Variants of an antibody Fv designed against a Thermoproteota mitotic inducer protein phosphatase

The target was mitotic inducer protein phosphatase from Thermoproteota, or possibly one domain of it: MGGKHGKYVYVKRGDGWYVKVRVFKNRPQDSPEKYLVVGPKRREAPITFQVLEEEDLPEEARRALYLV

The starting Fv comprised heavy (HC) and light (LC) variable domains, each numbered sequentially: VH: QVQLVQSGAEVKKPGASVKVSCKASGYNITNYAINWMRQAPGQGLEWMGWILLFIDTIKYADKFQGRVTFTLDTSISTAYMELSRLRSDDTAVYYCARKERGTYGLAYWGQGTLVTVSS VL: DVVMTQSPLSLPVTLGQPASISCRSSQSVVDFAGVTYLHWYLQKPGQSPQLLIYKASNRASGVPDRFSGSGSGTDFTLKISRVEAEDVGVYYCMQGLHSPHTFGQGTKLEIK

Modelled complex:
Amino acid sequence: MGGKHGKYVYVKRGDGWYVKVRVFKNRPQDSPEKYLVVGPKRREAPITFQVLEEEDLPEEARRALYLV
Amino acid sequence: QVQLVQSGAEVKKPGASVKVSCKASGYNITNYAINWMRQAPGQGLEWMGWILLFIDTIKYADKFQGRVTFTLDTSISTAYMELSRLRSDDTAVYYCARKERGTYGLAYWGQGTLVTVSS
Amino acid sequence: DVVMTQSPLSLPVTLGQPASISCRSSQSVVDFAGVTYLHWYLQKPGQSPQLLIYKASNRASGVPDRFSGSGSGTDFTLKISRVEAEDVGVYYCMQGLHSPHTFGQGTKLEIK
Repeated sequence: MGGKHGKYVYVKRGDGWYVKVRVFKNRPQDSPEKYLVVGPKRREAPITFQVLEEEDLPEEARRALYLV
Repeated sequence: QVQLVQSGAEVKKPGASVKVSCKASGYNITNYAINWMRQAPGQGLEWMGWILLFIDTIKYADKFQGRVTFTLDTSISTAYMELSRLRSDDTAVYYCARKERGTYGLAYWGQGTLVTVSS
Repeated sequence: DVVMTQSPLSLPVTLGQPASISCRSSQSVVDFAGVTYLHWYLQKPGQSPQLLIYKASNRASGVPDRFSGSGSGTDFTLKISRVEAEDVGVYYCMQGLHSPHTFGQGTKLEIK
């Protein structure tokens, strides 16, 4: 249970949209494979999820935020 | 209200280590990156890195690789920066800081901790 | 590392007059999505830095409207329309796009 919830976050894009992302704890912290965009963009993040800033992610993951 | 309160000034000898604390209040410390900066006397600001516990991520500026360690104690809402093998040019005021959501800017700063390294 | 170069390094200004500070980065600090990772901080004497301008042109909370930021790519400017006594201190630009994050050398603003 805790592992599932600790693996999903929302990331706030620079344009104000929020995108759900899966974080794989076992991947190296600098690896783009640590992050998987899983949801459509939303205007707000659900209050039950942690929100990260876009700049907290490596560039490849940041680019993926903008494909949805 | 977000606040960051740091530990007091320290005097160290070369070769020793120092551990500076940064106690956070007004939010859950695991949810935002804590950034560490330093400022040598009469000089500018230097970024040392950050820790974001929620995603198990720590970034160290290459300059400090192998000498600096960032940790959190979530039970007391406190971040720590430990710098080892101190040299005289590590004399500086050390700051912790946190971003304001949506700005990417460091809006909340600790008051600073002077670390003096002298023989 | 991305070098942030400020000009001037010392800025004596007559009270009530405008001031302008330049910041140039050795690489673009604007990402693929057009987000600008350029921020300005003011460090008043004896104090911690305070966020003044974020993302090149946005005033932080509580910052008077006499402060404005502009620029793009590698060239950025901070302007103060009418300098007041409380504006004394050292101004730093900072980029947060490239690791390590880097600050300019600082511009010391003084009332002459």

All structures and changes in binding described here were computed, and none was measured.

(1) HC I55Y replaced a CDR-H2 isoleucine that lay against target V23 and L52 and formed a backbone hydrogen bond with target K34. With this mutation in place, predicted binding was far weaker than for the starting design, which remained the baseline. The variant could not be placed reliably on the target, so its contacts were unknown. A long ring with a polar tip may have been a poor match for this aliphatic patch.

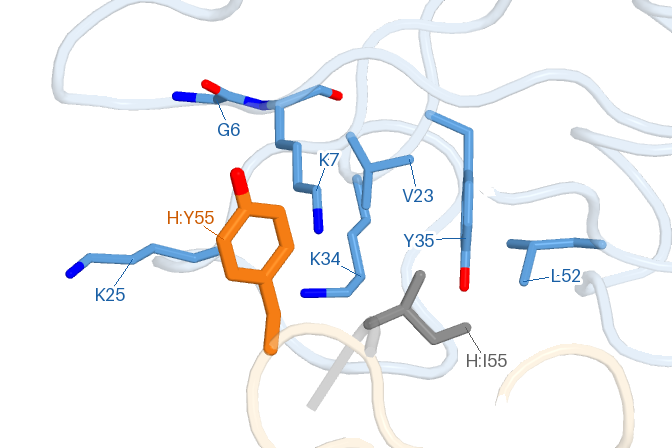
HC I55Y, with the old side chain in gray, the new one in orange and target residues, including V23, K34, Y35 and L52, in blue. In every panel, a dashed line is a polar contact in that particular model; the text follows the consensus of the predictions, so the two can differ.

(2) HC F54L exchanged an aromatic CDR-H2 residue, in contact with target V9 and Q50, for a smaller aliphatic one. In the modelled complex the mutation enhanced affinity, and the variant became the baseline. The leucine kept both contacts and also reached target K7, although HC N31 lost its backbone hydrogen bond to target Q50. A branched side chain probably fitted the strand carrying K7 and V9 more closely than a flat ring did.

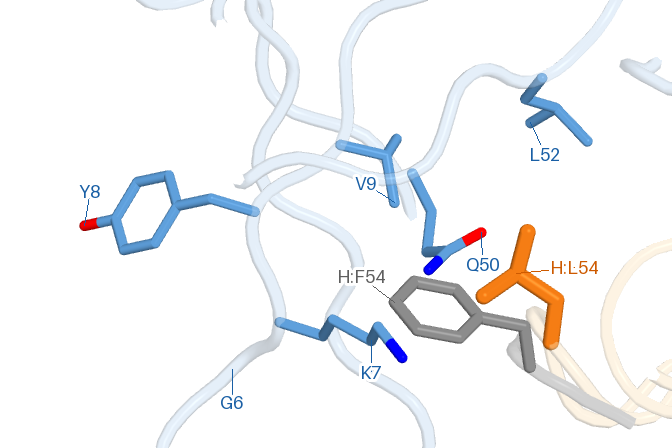
HC F54L beside target K7, V9, Q50 and L52.

(3) LC Y37R put a positive charge in place of a CDR-L1 tyrosine that rested against target E55. The variant was expected to bind more weakly than the baseline and was set aside. The arginine formed salt bridges with target E54 and E55 but also approached target R62, while HC D56 lost contact with target K25. Repulsion from R62 and the loss of ring packing may have outweighed the new ion pairs.

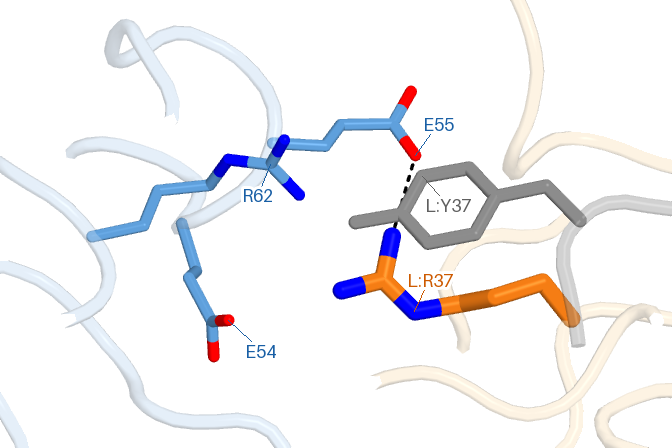
LC Y37R with target E54, E55 and R62.

(4) HC K59D reversed the charge of a CDR-H2 lysine that formed a salt bridge with target D30. Following this mutation, the target was predicted to be bound less well than by the baseline, which was retained. The aspartate only grazed target Q29. The likely cost was the missing ion pair, since a short acidic side chain could not complement D30.

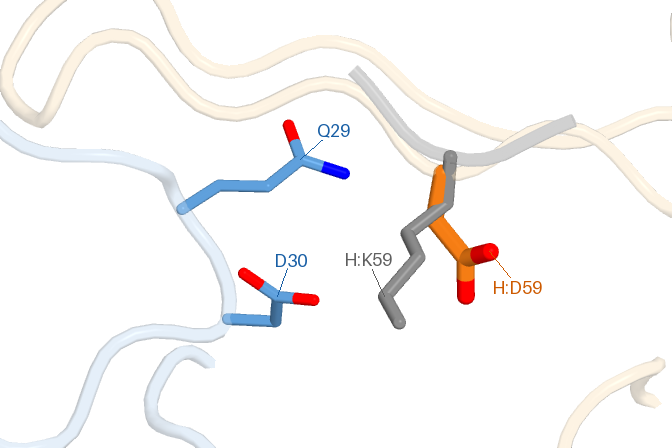
HC K59D near target Q29 and D30.

(5) HC K99S shortened a CDR-H3 lysine that lay along target E55 and formed a salt bridge with it. Grafting the mutation onto the baseline greatly loosened its predicted grip, and it was not kept. No dependable model of the complex emerged. Serine has neither the reach nor the charge of lysine, and presumably left the acidic stretch from target E53 to D56 without an important counter-charge.

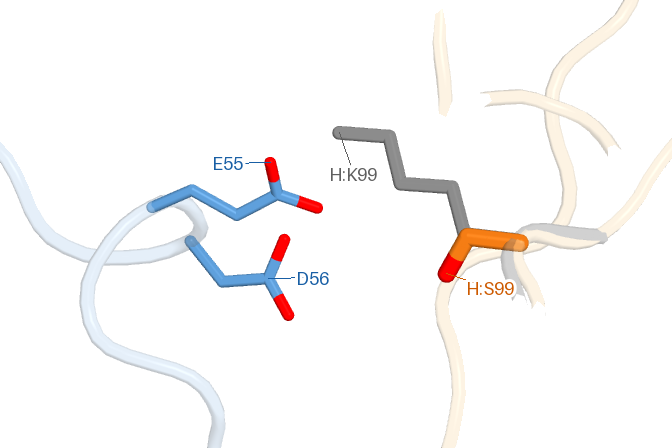
HC K99S, laid onto the baseline pose, with target E55 and D56.

(6) LC F32Y added a hydroxyl to a CDR-L1 phenylalanine that sat against the helical target residues R62, R63 and Y66. With tyrosine in place, computed binding was much weaker, and the baseline stood. The bound orientation was too uncertain for contacts to be assigned. One possibility was that the hydroxyl crowded the helix or would have been buried without a hydrogen-bonding partner.

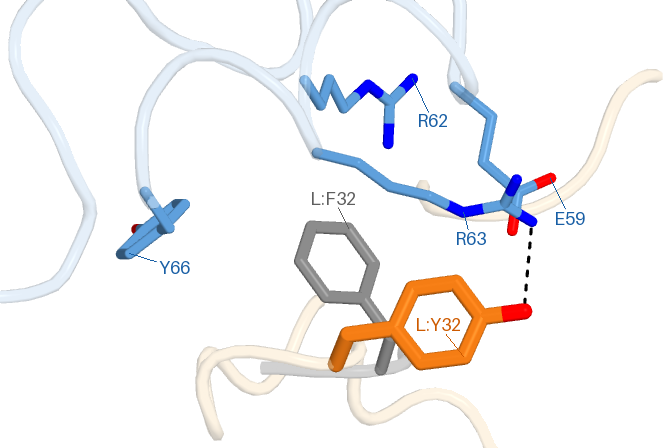
LC F32Y beside target E59, R62, R63 and Y66.

(7) LC L97Y introduced an aromatic ring at a CDR-L3 position where leucine only brushed target R62. The mutation was predicted to reduce affinity sharply and was not carried forward. The variant had no well-defined binding mode, and the slight original contact did not explain so large an effect. The ring may have disturbed the packing of neighbouring antibody loops.

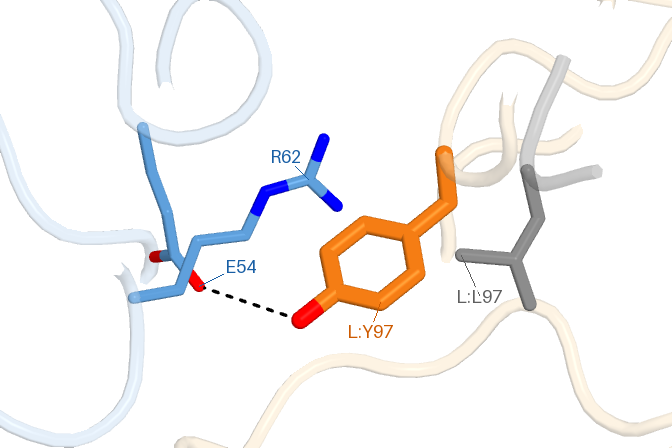
LC L97Y with target E54 and R62.

(8) HC T57Y enlarged a CDR-H2 threonine that touched target Q29. The variant was expected to bind more tightly than the baseline and replaced it, carrying HC F54L along. The tyrosine kept Q29 and extended to target P58. Elsewhere, HC L52 gained contact with target L52, and HC R101 gained a hydrogen bond to the backbone of target V51. Aromatic rings pack well against proline, so spanning the two loop residues plausibly contributed to the gain.

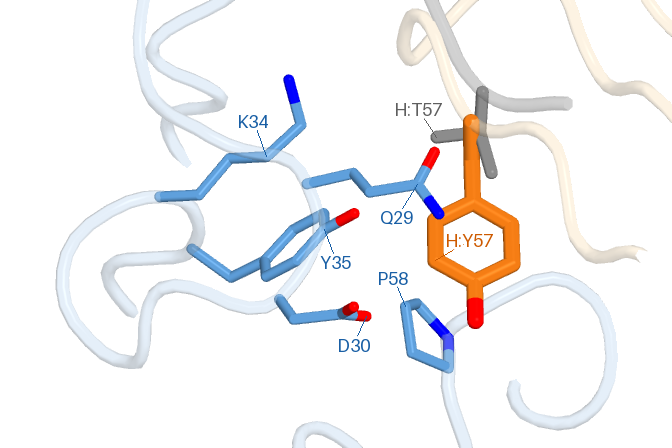
HC T57Y among target Q29, Y35 and P58.

(9) HC Y104N substituted a small amide for a CDR-H3 tyrosine that lay across target E53 and E55. After this mutation, the target was predicted to be held less well, so the baseline was unchanged. The asparagine contacted E55 alone, and the backbone hydrogen bond between HC I55 and target K34 was also lost. The broad ring probably covered the glutamate side chains in a way that asparagine could not.

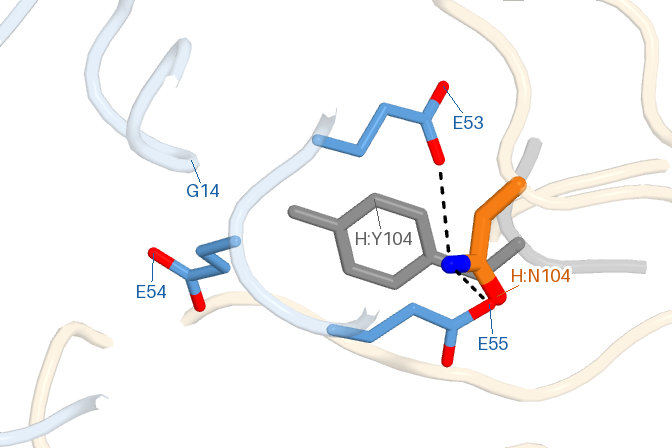
HC Y104N with target G14, E53, E54 and E55.

(10) HC I55W placed an indole where the baseline isoleucine touched target V23 and Y35 and made a backbone hydrogen bond with target K34. Adding it to the baseline severely weakened the computed hold on the target, and isoleucine was retained. The complex could not be modelled with confidence. Taken with HC I55Y, the result suggested that this site had room for a compact aliphatic group but not for a large aromatic one.

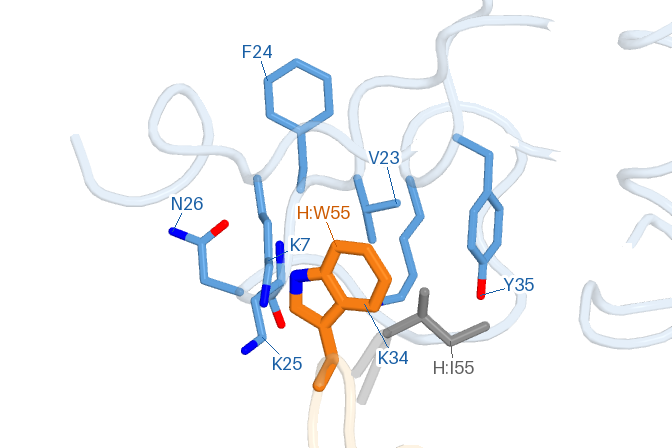
HC I55W, superimposed on the baseline pose, with target V23, K25, K34 and Y35.

(11) HC L52D placed a carboxylate at a CDR-H2 position where leucine contacted target L52 and D56. With aspartate in place, predicted binding was far weaker than for the baseline, and the variant was dropped. Its position on the target could not be established. An acid here would be expected both to give up hydrophobic contact with target L52 and to repel target D56.

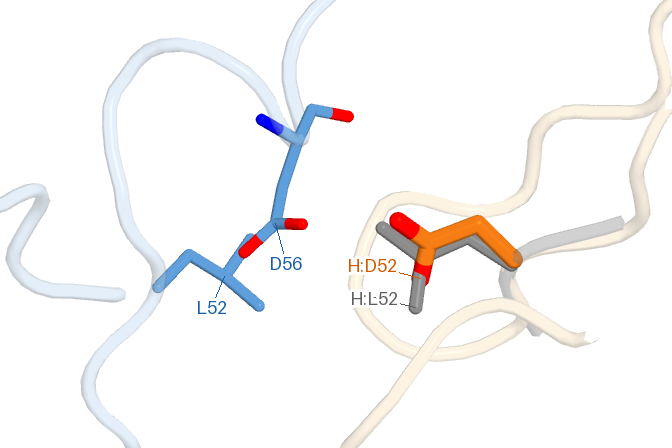
HC L52D, laid onto the baseline pose, with target L52 and D56.

(12) HC Y57W enlarged the CDR-H2 ring that spanned target Q29 and P58. In the modelled complex this was an affinity-reducing mutation, and tyrosine stayed in the baseline. The tryptophan preserved both contacts and added target D56 and L57, but HC W50 no longer touched D56. The indole may have gained its extra surface at the expense of that neighbour, so wider contact did not amount to a better fit.

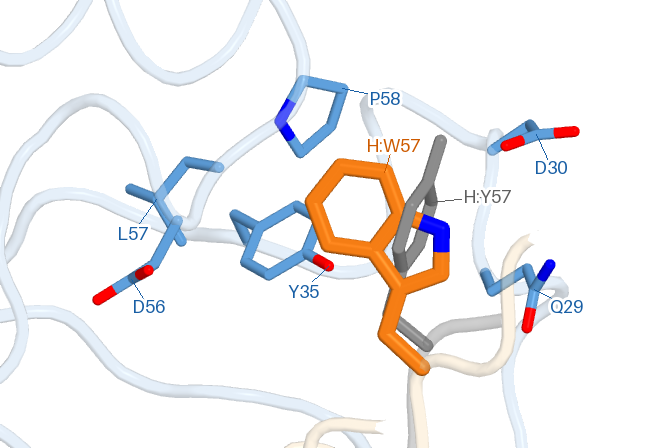
HC Y57W with target Q29, D56, L57 and P58.

(13) HC G102S added a side chain to a CDR-H3 glycine that made a backbone hydrogen bond with target E53. The variant was expected to bind much more weakly than the baseline and was not adopted. The serine made only glancing contact with target K12 and E53, and the hydrogen bond was gone. Glycine probably allowed a close approach or a backbone conformation that even a small side chain hindered.

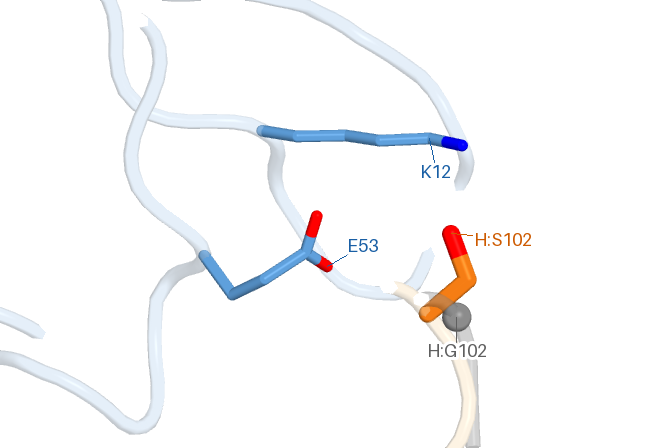
HC G102S near target K12 and E53.

(14) HC L52N put a neutral amide in place of the leucine lying against target L52 and D56. Following the mutation, computed binding was poorer than for the baseline, which kept its leucine. The asparagine scarcely reached target D56. HC I55 lost contact with target V23 and moved its backbone hydrogen bond from target K34 to Y35, while HC D56 left target K25 for a salt bridge with K34. Both polar replacements thus pointed to a need for hydrophobic packing, with charge perhaps explaining the larger penalty for aspartate.

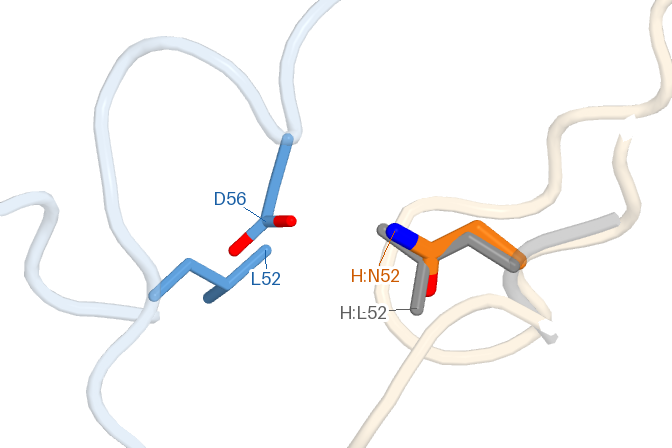
HC L52N beside target L52 and D56.

(15) HC Y57L exchanged the tyrosine contacting target Q29 and P58 for an aliphatic residue. Grafting it onto the baseline loosened the predicted grip, and it was discarded. The leucine kept Q29 but not P58, and HC L52 parted from target L52. Salt bridges gained between HC K59 and target D30 and between HC R101 and target E53 evidently did not compensate. Of the residues compared here, tyrosine seemed best sized to reach P58 without displacing HC W50.

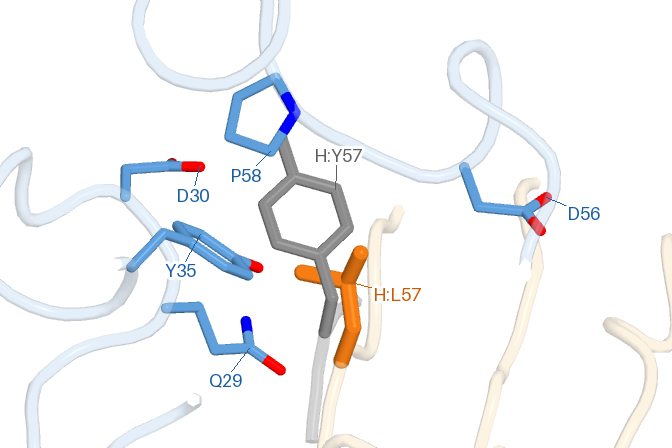
HC Y57L with target Q29, D30, D56 and P58.

(16) LC L97V shortened the CDR-L3 leucine, which made only marginal contact with target E59 and R62 in this baseline. With valine in place, modelled binding was weaker, and leucine was kept. The valine made the same faint contacts, which therefore did not explain the result. Since tyrosine had also fared poorly, leucine may have had the shape needed to support the surrounding loops.

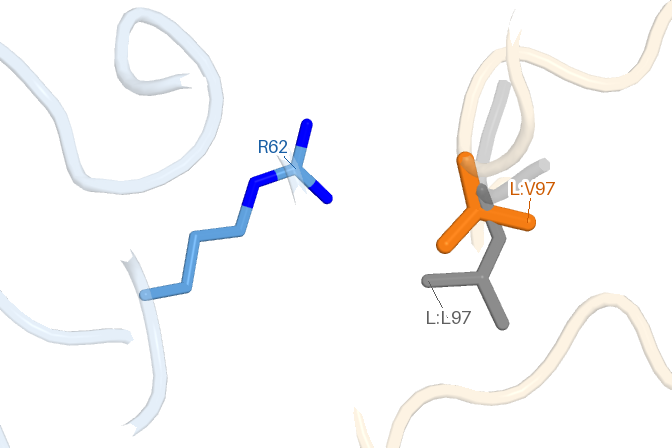
LC L97V near target R62.

(17) LC D31G removed the side chain of a CDR-L1 aspartate that lay close to target E54; in the starting design it had also paired with target R62. The mutation was predicted to enhance affinity greatly, and the variant became the baseline. The glycine had no persistent target contact, but LC A33 now reached target G14 and D15, and HC D56 gained a backbone hydrogen bond with target K34. Relief of repulsion from E54, perhaps with added loop flexibility, probably let CDR-L1 settle closer.

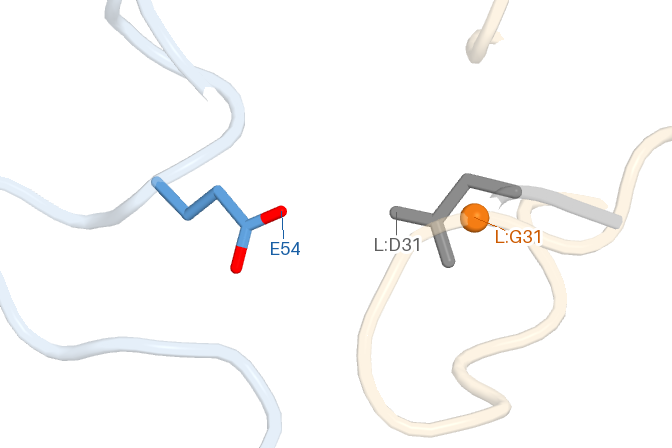
LC D31G beside target E54.

The best design combined HC F54L, HC T57Y and LC D31G and was predicted to bind far better than the starting Fv, through a confidently modelled interface. Its sequence was: VH: QVQLVQSGAEVKKPGASVKVSCKASGYNITNYAINWMRQAPGQGLEWMGWILLLIDYIKYADKFQGRVTFTLDTSISTAYMELSRLRSDDTAVYYCARKERGTYGLAYWGQGTLVTVSS VL: DVVMTQSPLSLPVTLGQPASISCRSSQSVVGFAGVTYLHWYLQKPGQSPQLLIYKASNRASGVPDRFSGSGSGTDFTLKISRVEAEDVGVYYCMQGLHSPHTFGQGTKLEIK

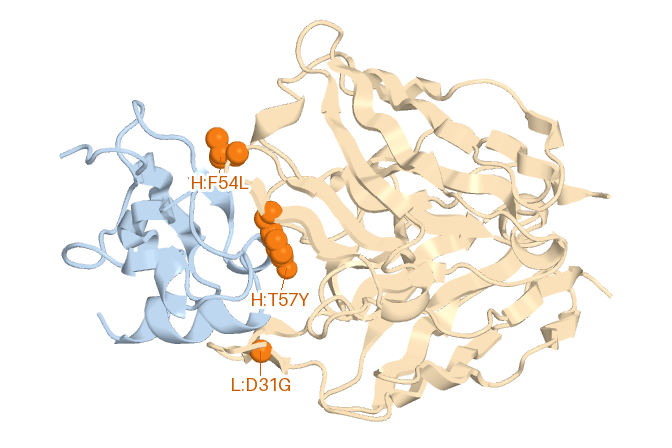
The final complex, with the target in pale blue, the binder in pale orange and HC F54L, HC T57Y and LC D31G marked as orange spheres.

Overall, the predictions favored an interface carried by CDR-H2, CDR-H3 and CDR-L1. In CDR-H2 they favored medium-sized aliphatic side chains against the target strands: leucine at HC 52 for target L52, leucine at HC 54 for target K7 and V9, and isoleucine at HC 55 for target V23 and Y35. Tyrosine was preferred at HC 57, where it spanned target Q29 and P58. Lysine was preferred to aspartate at HC 59, although its salt bridge was absent from the final model.

Along the acidic target segment from E53 to D56, the predictions favored a long cation at HC 99, whose lysine paired with E53, E55 and D56 in the final design, together with glycine at HC 102 and tyrosine rings at HC 104 and LC 37. Elsewhere in the light chain, they favored phenylalanine at LC 32 against the target helix, glycine over an acid at LC 31, and leucine at LC 97 despite its minimal contact.

The predictions disfavored large rings at HC 55, polar residues at HC 52, an added hydroxyl at LC 32, acidic groups close to target E54 or D56, and arginine at LC 37 near target R62. Extra contacts or salt bridges did not ensure better predicted binding when existing packing was lost.